The target is bis(5'-nucleosyl)-tetraphosphatase (symmetrical) from Bacillaceae: MYSLKQAEAFVAPKLTEARMTHTLGVVETAVELAERYSEDKDKTAFAAMLHDCAKCIPPDEQKQYMLDHNIGHDLLHFHHNTWHAVVGADLVRTQFAIEDDRVLYAIRYHTTGRQGMTTLEKIIFLADYIEPNRKFDGVDDVRDLAEKSLDAAIIKAMANTITMLVNTHQTVVPDTFFAYNDVLFQRKSKV

The starting nanobody, numbered sequentially along its chain: QVQLVESGGGLVQPGGSLRLSCVASGFTFTDSITNWFRQAPGKEREFVAGVRHIGGFAYYADSVKGRFTVSRDDAKNTVYLQMNSLKPEDTGVYYCKRFYFESLLILWGQGTQVTVSS

In silico complex, binder last:
Amino acid sequence: MYSLKQAEAFVAPKLTEARMTHTLGVVETAVELAERYSEDKDKTAFAAMLHDCAKCIPPDEQKQYMLDHNIGHDLLHFHHNTWHAVVGADLVRTQFAIEDDRVLYAIRYHTTGRQGMTTLEKIIFLADYIEPNRKFDGVDDVRDLAEKSLDAAIIKAMANTITMLVNTHQTVVPDTFFAYNDVLFQRKSKV
Amino acid sequence: QVQLVESGGGLVQPGGSLRLSCVASGFTFTDSITNWFRQAPGKEREFVAGVRHIGGFAYYADSVKGRFTVSRDDAKNTVYLQMNSLKPEDTGVYYCKRFYFESLLILWGQGTQVTVSS
């Protein structure tokens, strides 16, 4: 069983108050989405509580961790904001002796997405995007879609993210394009 | 069986005050978060303020900081939203939402109308 209390005990000393407030908002939102889209609420709450566990680690230390453990090489040349998902997933694997790839992938890919996302991965990605404390242009459109269709909400969120990165001349991790295309293809094939 | 009920809404002039209550029936207090949302006609529901019952951390949308205060009465299983210096843009239906960490239960109230008009 995935213990939310144990997850909180692990993550709380690692996060600032602001990051913890965000994390609790993500837990609440992810559980609501799990209920709506018939996903395991215990796994969902657990992954959500832990998704940012490496976020407050300095970027240089995150990079060193990735090098020392031979993980995340695909992201080392991209913005450091993508690194904490890699480090965090590995910390969770070790701390909780997790063998369930679904939980670990939900943490690992919560910033970029990936081709072939499970429902759990989509929920954590989306909850991180729409939790109640998020305030940015376009977030309410994604929240509205999240009540109607998980895939439609994901497509909109990724489109917004890709557009923002392009418009601000920032790199786009290839996995984000693959995830966007994959979800879009799946939705079109259902027509 | 378990319900959240909001009360305390009404009509008030700009600059006035109201105190909303969110009462949970059928539960004693456990580790939970209570969030207040509001929705104006034709607009999307928006976050207003929230509190975690254990620890008492309160947090607010920028639009209400300094004017609204969240508080709780654990003995009455009630969360309050004190709204001061009300503006016409605060008009809407106010909802409370509660999330329980142990049970993963999510509850919504039915809402209470707040109207700020001269």
């Amino acid at each position: 069983m995935y213990s939310l209390k144990q997850a909180e005990a692990f993550v709380a000393p690692k996060l600032t108050e602001a990051r913890m407030t965000h994390t609790l908002g993500v837990v609440e939102t992810a559980v609501e989405l799990a209920e709506r889209y018939s996903e395991d609420k215990d796994k969902t709450a657990f992954a959500a509580m832990l998704h940012d566990c490496a976020k407050c680690i300095p970027p240089d230390e995150q990079k060193q961790y990735m090098l020392d453990h031979n993980i995340g090489h695909d992201l080392l040349h991209f913005h450091h904001n993508t690194w904490h998902a890699v480090v965090g997933a590995d910390l969770v694997r070790t701390q909780f002796a997790i063998e369930d790839d679904r939980v670990l992938y939900a943490i690992r890919y919560h910033t970029t997405g990936r081709q072939g996302m499970t429902t759990l991965e989509k929920i954590i990605f989306l909850a991180d995007y729409i939790e109640p404390n998020r305030k940015f242009d376009g977030v309410d459109d994604v929240r509205d879609l999240a009540e109607k269709s998980l895939d439609a909400a994901i497509i909109k969120a990724m489109a917004n993210t890709i557009t923002m990165l392009v418009n601000t001349h920032q790199t786009v991790v290839p996995d984000t394009f693959f995830a966007y295309n994959d979800v879009l293809f799946q939705r079109k094939s259902k027509v | 069986q378990v319900q959240l009920v909001e009360s305390g809404g009404g009509l008030v002039q700009p600059g006035g005050s109201l105190r909303l209550s969110c009462v949970a029936s059928g539960f004693t207090f456990t580790d939970s978060i209570t969030n207040w949302f509001r929705q104006a006609p034709g607009k999307e529901r928006e976050f207003v303020a929230g509190v975690r019952h254990i620890g008492g951390f309160a947090y607010y949308a920028d639009s209400v900081k300094g004017r609204f205060t969240v508080s709780r009465d654990d003995a009455k299983n009630t969360v309050y939203l004190q709204m001061n210096s009300l503006k016409p843009e605060d008009t809407g239906v106010y909802y409370c939402k509660r999330f329980y960490f142990e049970s993963l239960l999510i509850l919504w109230g039915q809402g209470t109308q707040v109207t700020v008009s001269s």

All structures here were computed rather than measured, so every effect on binding is a prediction.

The first design swapped the nanobody's Asn35 to Arg, Phe57 to Glu, Tyr59 to Leu and Phe99 to Ile. On the target, the original residues had respectively contacted Glu28, Glu17, Thr21 and the Val27–Glu28–Val31 patch. This design was predicted to bind more weakly, so the starting sequence remained the baseline. Arg35 gained a salt bridge to target Glu28, but Glu57 sat near target Glu17 and Ile99 lost target Val27. Repulsion and thinner packing may have outweighed the gain.

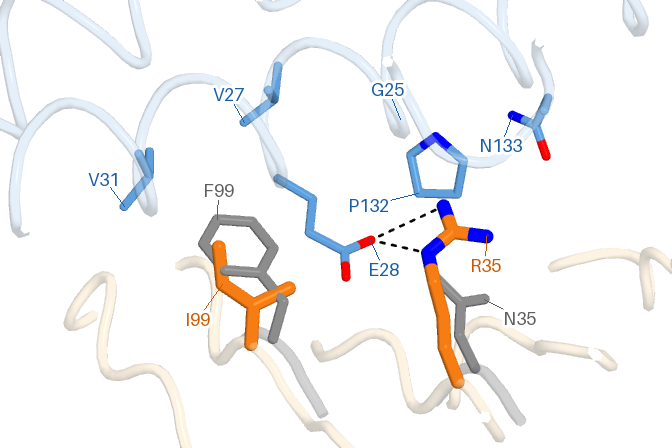
Phe99 to Ile and Asn35 to Arg near target Val27, Glu28 and Pro132, with old side chains gray, new ones orange and target residues blue. In every panel, a dashed line is a polar contact in that particular model; the discussion ignores those that don't recur across predictions.

Next came Asn35 to Gly, Arg52 to Asp, Phe57 to Ser and Phe101 to Tyr. Arg52 had formed a salt bridge with target Glu8, and Phe101 had rested against target Leu4 and Leu24. Predicted binding was far weaker, with no reliable placement on the target. Reversing the charge opposite Glu8 was one plausible cause.

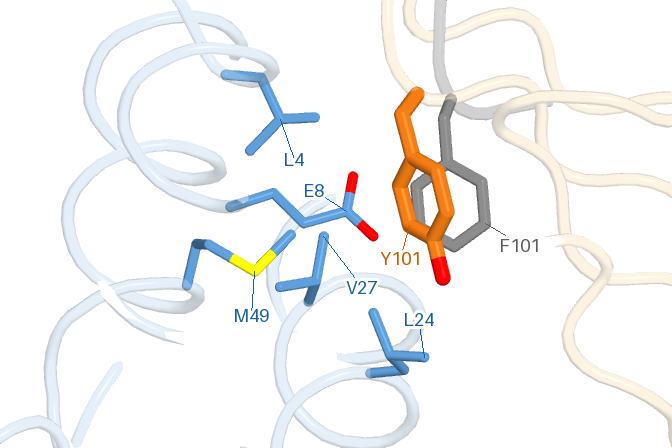
Phe101 to Tyr beside target Leu4, Glu8 and Leu24.

The third design combined Asn35 to Gln, Arg52 to Tyr, Phe57 to Ser and Phe99 to Leu. Asn35 had hydrogen-bonded to target Glu28, which Phe99 also touched. This nanobody was predicted to bind much more weakly than the baseline. Its position was uncertain, though tyrosine could not have supplied arginine's charge.

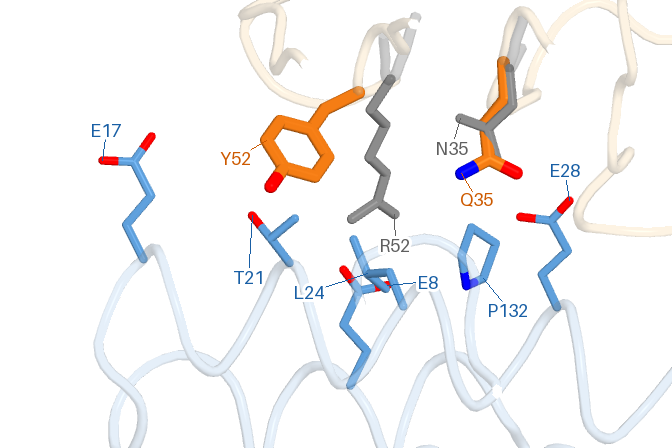
Arg52 to Tyr and Asn35 to Gln, overlaid on the baseline pose near target Glu8 and Glu28.

Arg52 to Lys and Lys97 to Gln followed. Both originals had made salt bridges, Arg52 to target Glu8 and Lys97 to target Glu28 and Glu32. The prediction was for far weaker binding, and no dependable complex emerged. Neutralizing position 97 probably hurt, although the shorter lysine at 52 might also have contributed.

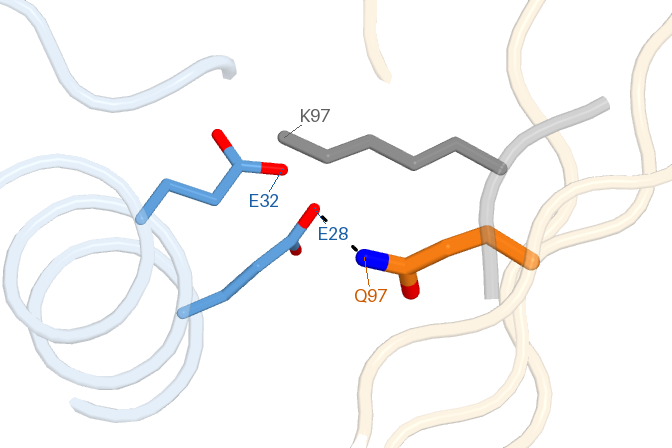
Lys97 to Gln opposite target Glu28 and Glu32.

The fifth design changed Asp31 to Met and Leu104 to Tyr. The binder's Asp31 had sat near the like-charged target Glu8, while Leu104 had nestled among target Val31, Lys41, Asp42 and Ala45. The pair was predicted to bind more weakly. Met31 touched target Glu8 and Tyr104 hydrogen-bonded to target Asp42, but a backbone hydrogen bond to target Lys41 disappeared, and Arg52 switched to target Glu17. The bulkier ring may have shifted the fit.

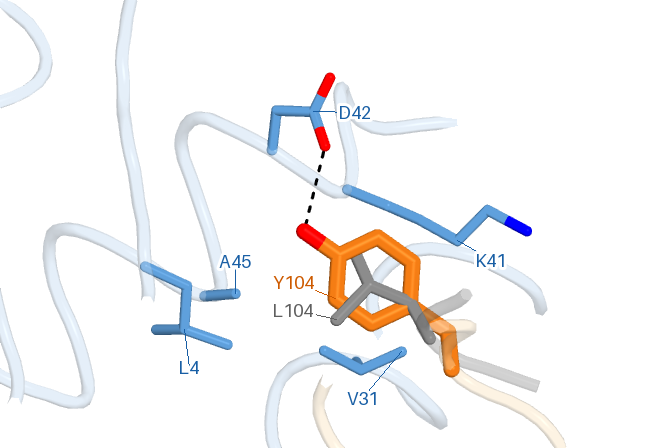
Leu104 to Tyr among target Val31, Lys41, Asp42 and Ala45.

Another design carried Asn35 to Lys, Lys97 to Asn, Phe99 to Asn and Leu104 to Tyr. The first three positions had all converged on target Glu28. Modelled binding fell far below the baseline, leaving no trustworthy contacts to inspect. Perhaps a lysine at 35 could not make up for losing both the charge at 97 and the hydrophobic surface at 99.

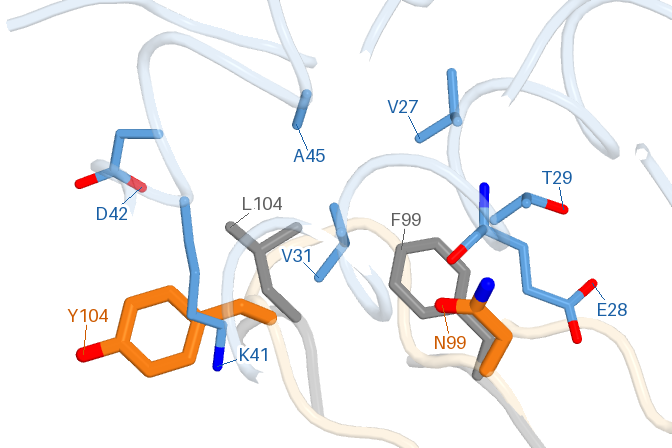
Leu104 to Tyr and Phe99 to Asn, overlaid on the baseline pose near target Glu28, Val31 and Lys41.

Then came Arg52 to Asn, Tyr59 to Ser, Phe101 to Tyr and Leu104 to Phe, at positions whose target partners had included Glu8, Thr21, Leu24 and Lys41, respectively. This version was predicted to bind far more weakly and could not be placed reliably. Losing arginine's charge and the ring at 59 may both have mattered.

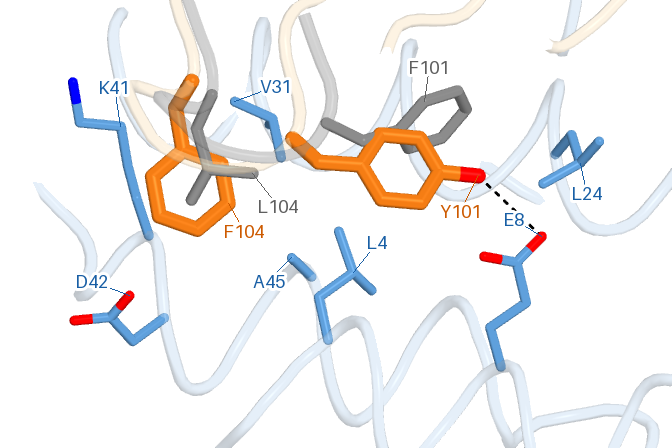
Leu104 to Phe and Phe101 to Tyr near target Leu4, Leu24 and Lys41.

The eighth design swapped Ile33 to Val, Arg52 to Val, Phe57 to Pro and Phe99 to Tyr. Ile33 had leaned on target Leu24, and Phe57 on target Glu17. Much weaker binding was predicted, without a credible pose. Beyond the missing salt bridge, proline might have distorted the binder's CDR2 loop.

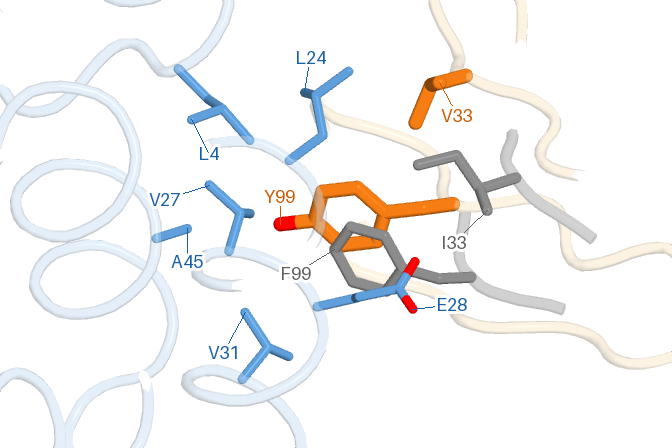
Phe99 to Tyr and Ile33 to Val beside target Leu24, Val27 and Val31.

Asp31 to Leu, Lys97 to Thr, Ser103 to Phe and Ile106 to Thr were tried together. Ser103 had only grazed target Lys41, whereas Ile106 had covered target Val31 and Glu32. The result was predicted to bind far more weakly. No clear arrangement emerged, but suspicion again fell on removing lysine from between two target glutamates.

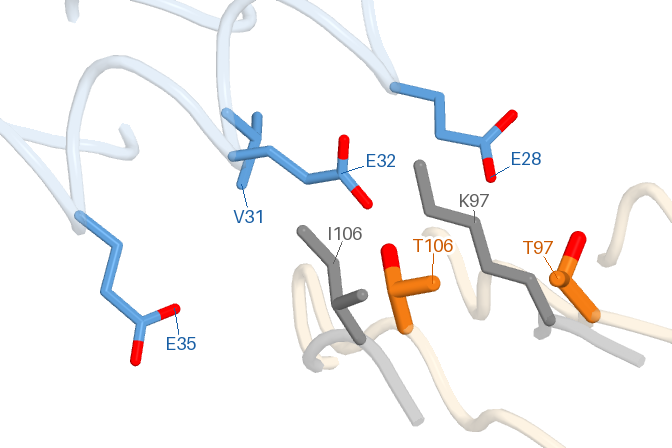
Ile106 to Thr and Lys97 to Thr facing target Glu28, Val31 and Glu32.

The tenth design made the swaps Ile33 to Val, Phe101 to Met, Leu104 to Phe and Ile106 to Thr. The originals had covered hydrophobic target residues, including Leu4, Leu24 and Val31. Predicted binding was about the same, and the baseline stayed. Contacts at 33, 101 and 106 faded, while Phe104 kept leucine's neighbors and Phe57 reached target Leu24. This packing apparently had some give.

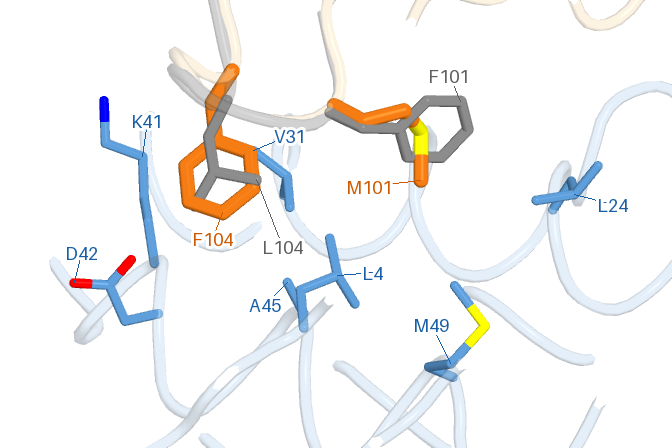
Leu104 to Phe and Phe101 to Met near target Leu4, Leu24, Lys41 and Met49.

In CDR2, Phe57 to His and Tyr59 to Gln replaced the rings lying against target Glu17 and Thr21. The design was predicted to bind about as tightly as the baseline and was not kept. Both contacts survived, His57 added a hydrogen bond to target Glu17, and binder Asp62 paired with target Lys135. Polar side chains seemed acceptable here, though the added bonds brought no evident benefit.

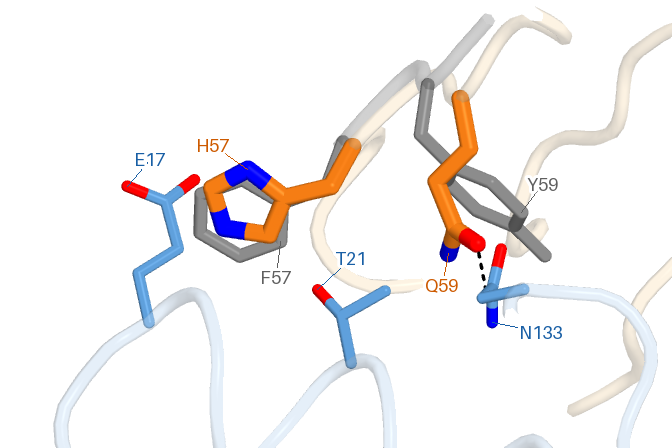
Tyr59 to Gln and Phe57 to His beside target Glu17, Thr21 and Asn133.

In CDR3, Phe99 to Tyr and Leu104 to Arg changed two residues that had shared target Val31. Computed binding weakened sharply, and the complex was left unresolved. Burying a hydroxyl or a charge against that hydrophobic surface may have been costly.

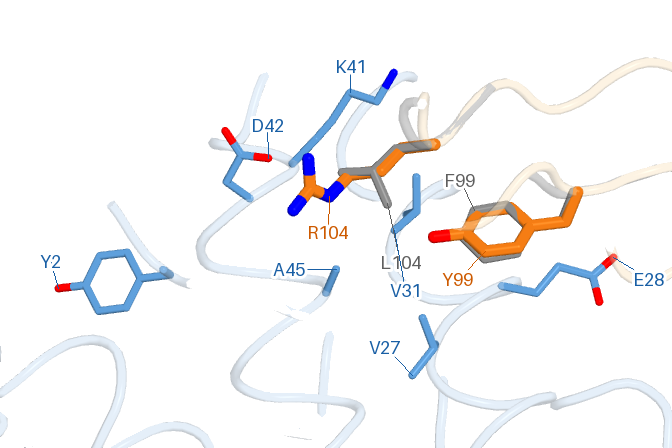
Leu104 to Arg and Phe99 to Tyr, overlaid on the baseline pose near target Val27, Val31 and Lys41.

The thirteenth design brought Arg52 to Ile, Phe99 to Leu, Leu104 to Phe and Ile106 to Leu, altering the partner of target Glu8 and three residues around target Val31. It was predicted to bind much more weakly, with no convincing pose. As in earlier designs, losing Arg52 was a likely contributor.

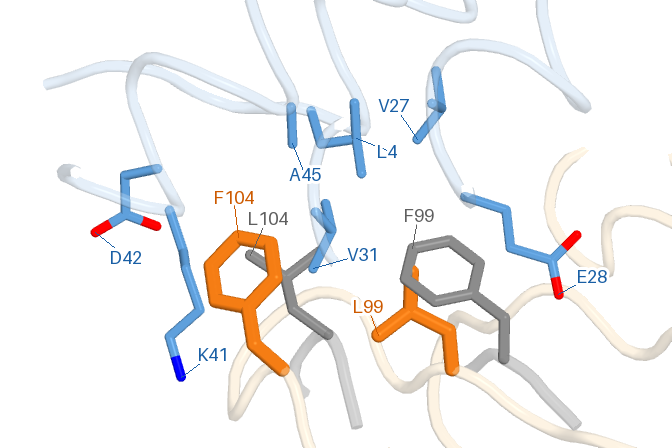
Leu104 to Phe and Phe99 to Leu around target Val27, Val31 and Ala45.

Phe99 to Leu was then paired with Phe101 to Trp. On the target, the first ring had touched Val27, Glu28 and Val31, and the second Leu4 and Leu24. This design was predicted to bind far more tightly and became the baseline. Trp101 kept both partners, reached target Met49, and both touched and hydrogen-bonded to target Glu8. Leu99 retained only target Glu28. Elsewhere, Phe57 and Tyr59 took over from Ile33 on target Leu24, and binder Asp31 no longer crowded Glu8. Tryptophan's broad ring and NH donor probably suited this mixed hydrophobic and acidic site, although neither swap was tested alone.

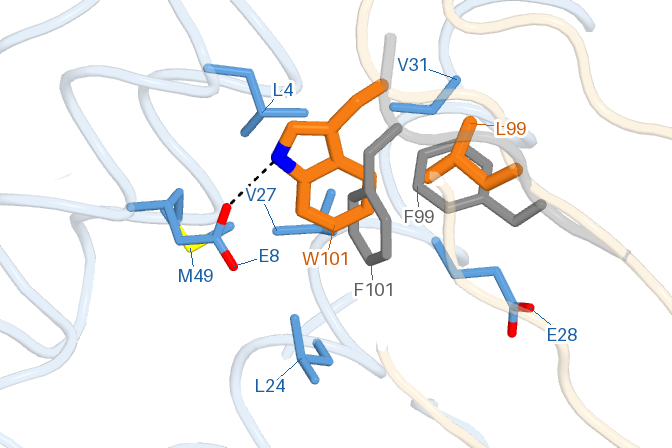
Phe101 to Trp and Phe99 to Leu among target Leu4, Glu8, Leu24, Glu28 and Met49.

Onto that baseline went Ser32 to Ala, Gly55 to Thr, Leu105 to Gln and Ile106 to Leu. Only Ile106 had made steady contact, with target Val31 and Glu32. The combination was predicted to bind more tightly, and all four swaps were kept. Leu106 held target Glu32, Gln105 brushed target Lys41, and Ala32 and Thr55 made no lasting contact. Ile33 and Leu99 regained target Leu24 and Val27, respectively, but binder Glu44 lay near the like-charged target Asp140. These contacts did not clearly explain the gain.

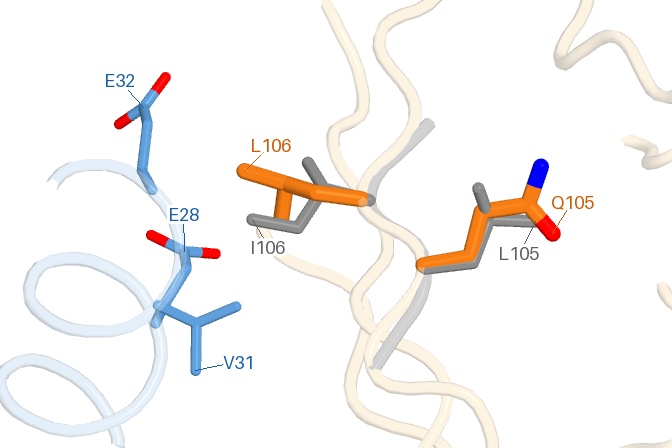
Ile106 to Leu and Leu105 to Gln near target Glu28, Val31 and Glu32.

That design, carrying these four swaps plus Leu99 and Trp101, was the best overall and was predicted to bind far more tightly than the start: QVQLVESGGGLVQPGGSLRLSCVASGFTFTDAITNWFRQAPGKEREFVAGVRHITGFAYYADSVKGRFTVSRDDAKNTVYLQMNSLKPEDTGVYYCKRLYWESLQLLWGQGTQVTVSS

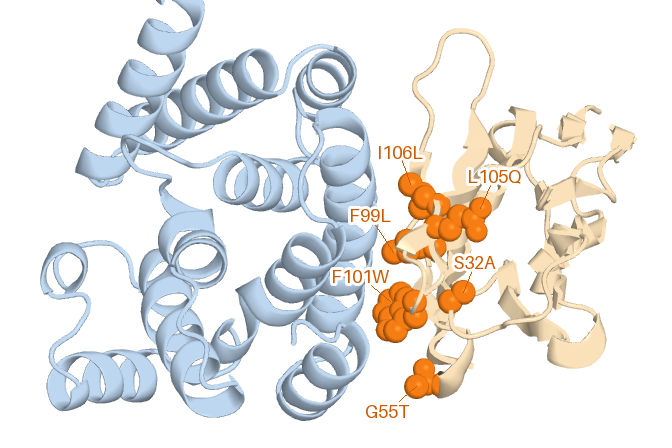
The final complex, with the target pale blue, the binder pale orange and side chains changed from the start as orange spheres.

So what did this target want from a binder? The predictions favored positive charges facing its helical glutamates: Arg52 for target Glu8, and Lys97 for target Glu28 and Glu32, supported by a hydrogen bond from Asn35. Every design that replaced either charged residue was predicted to bind far more weakly, though other swaps always came along.

They also favored tryptophan at 101, spanning target Leu4, Leu24 and Met49 while bonding to Glu8, together with leucines at 99, 104 and 106 around target Val31. Binder positions 57 and 59 accepted either the original rings or histidine and glutamine, while framework Phe37 and Phe47 rested on target Pro132.

The predictions argued against acidic residues opposite target Glu8 or Glu17, and against polar or charged replacements at binder positions 99 and 104, with the caution that each of those lessons came from combined swaps.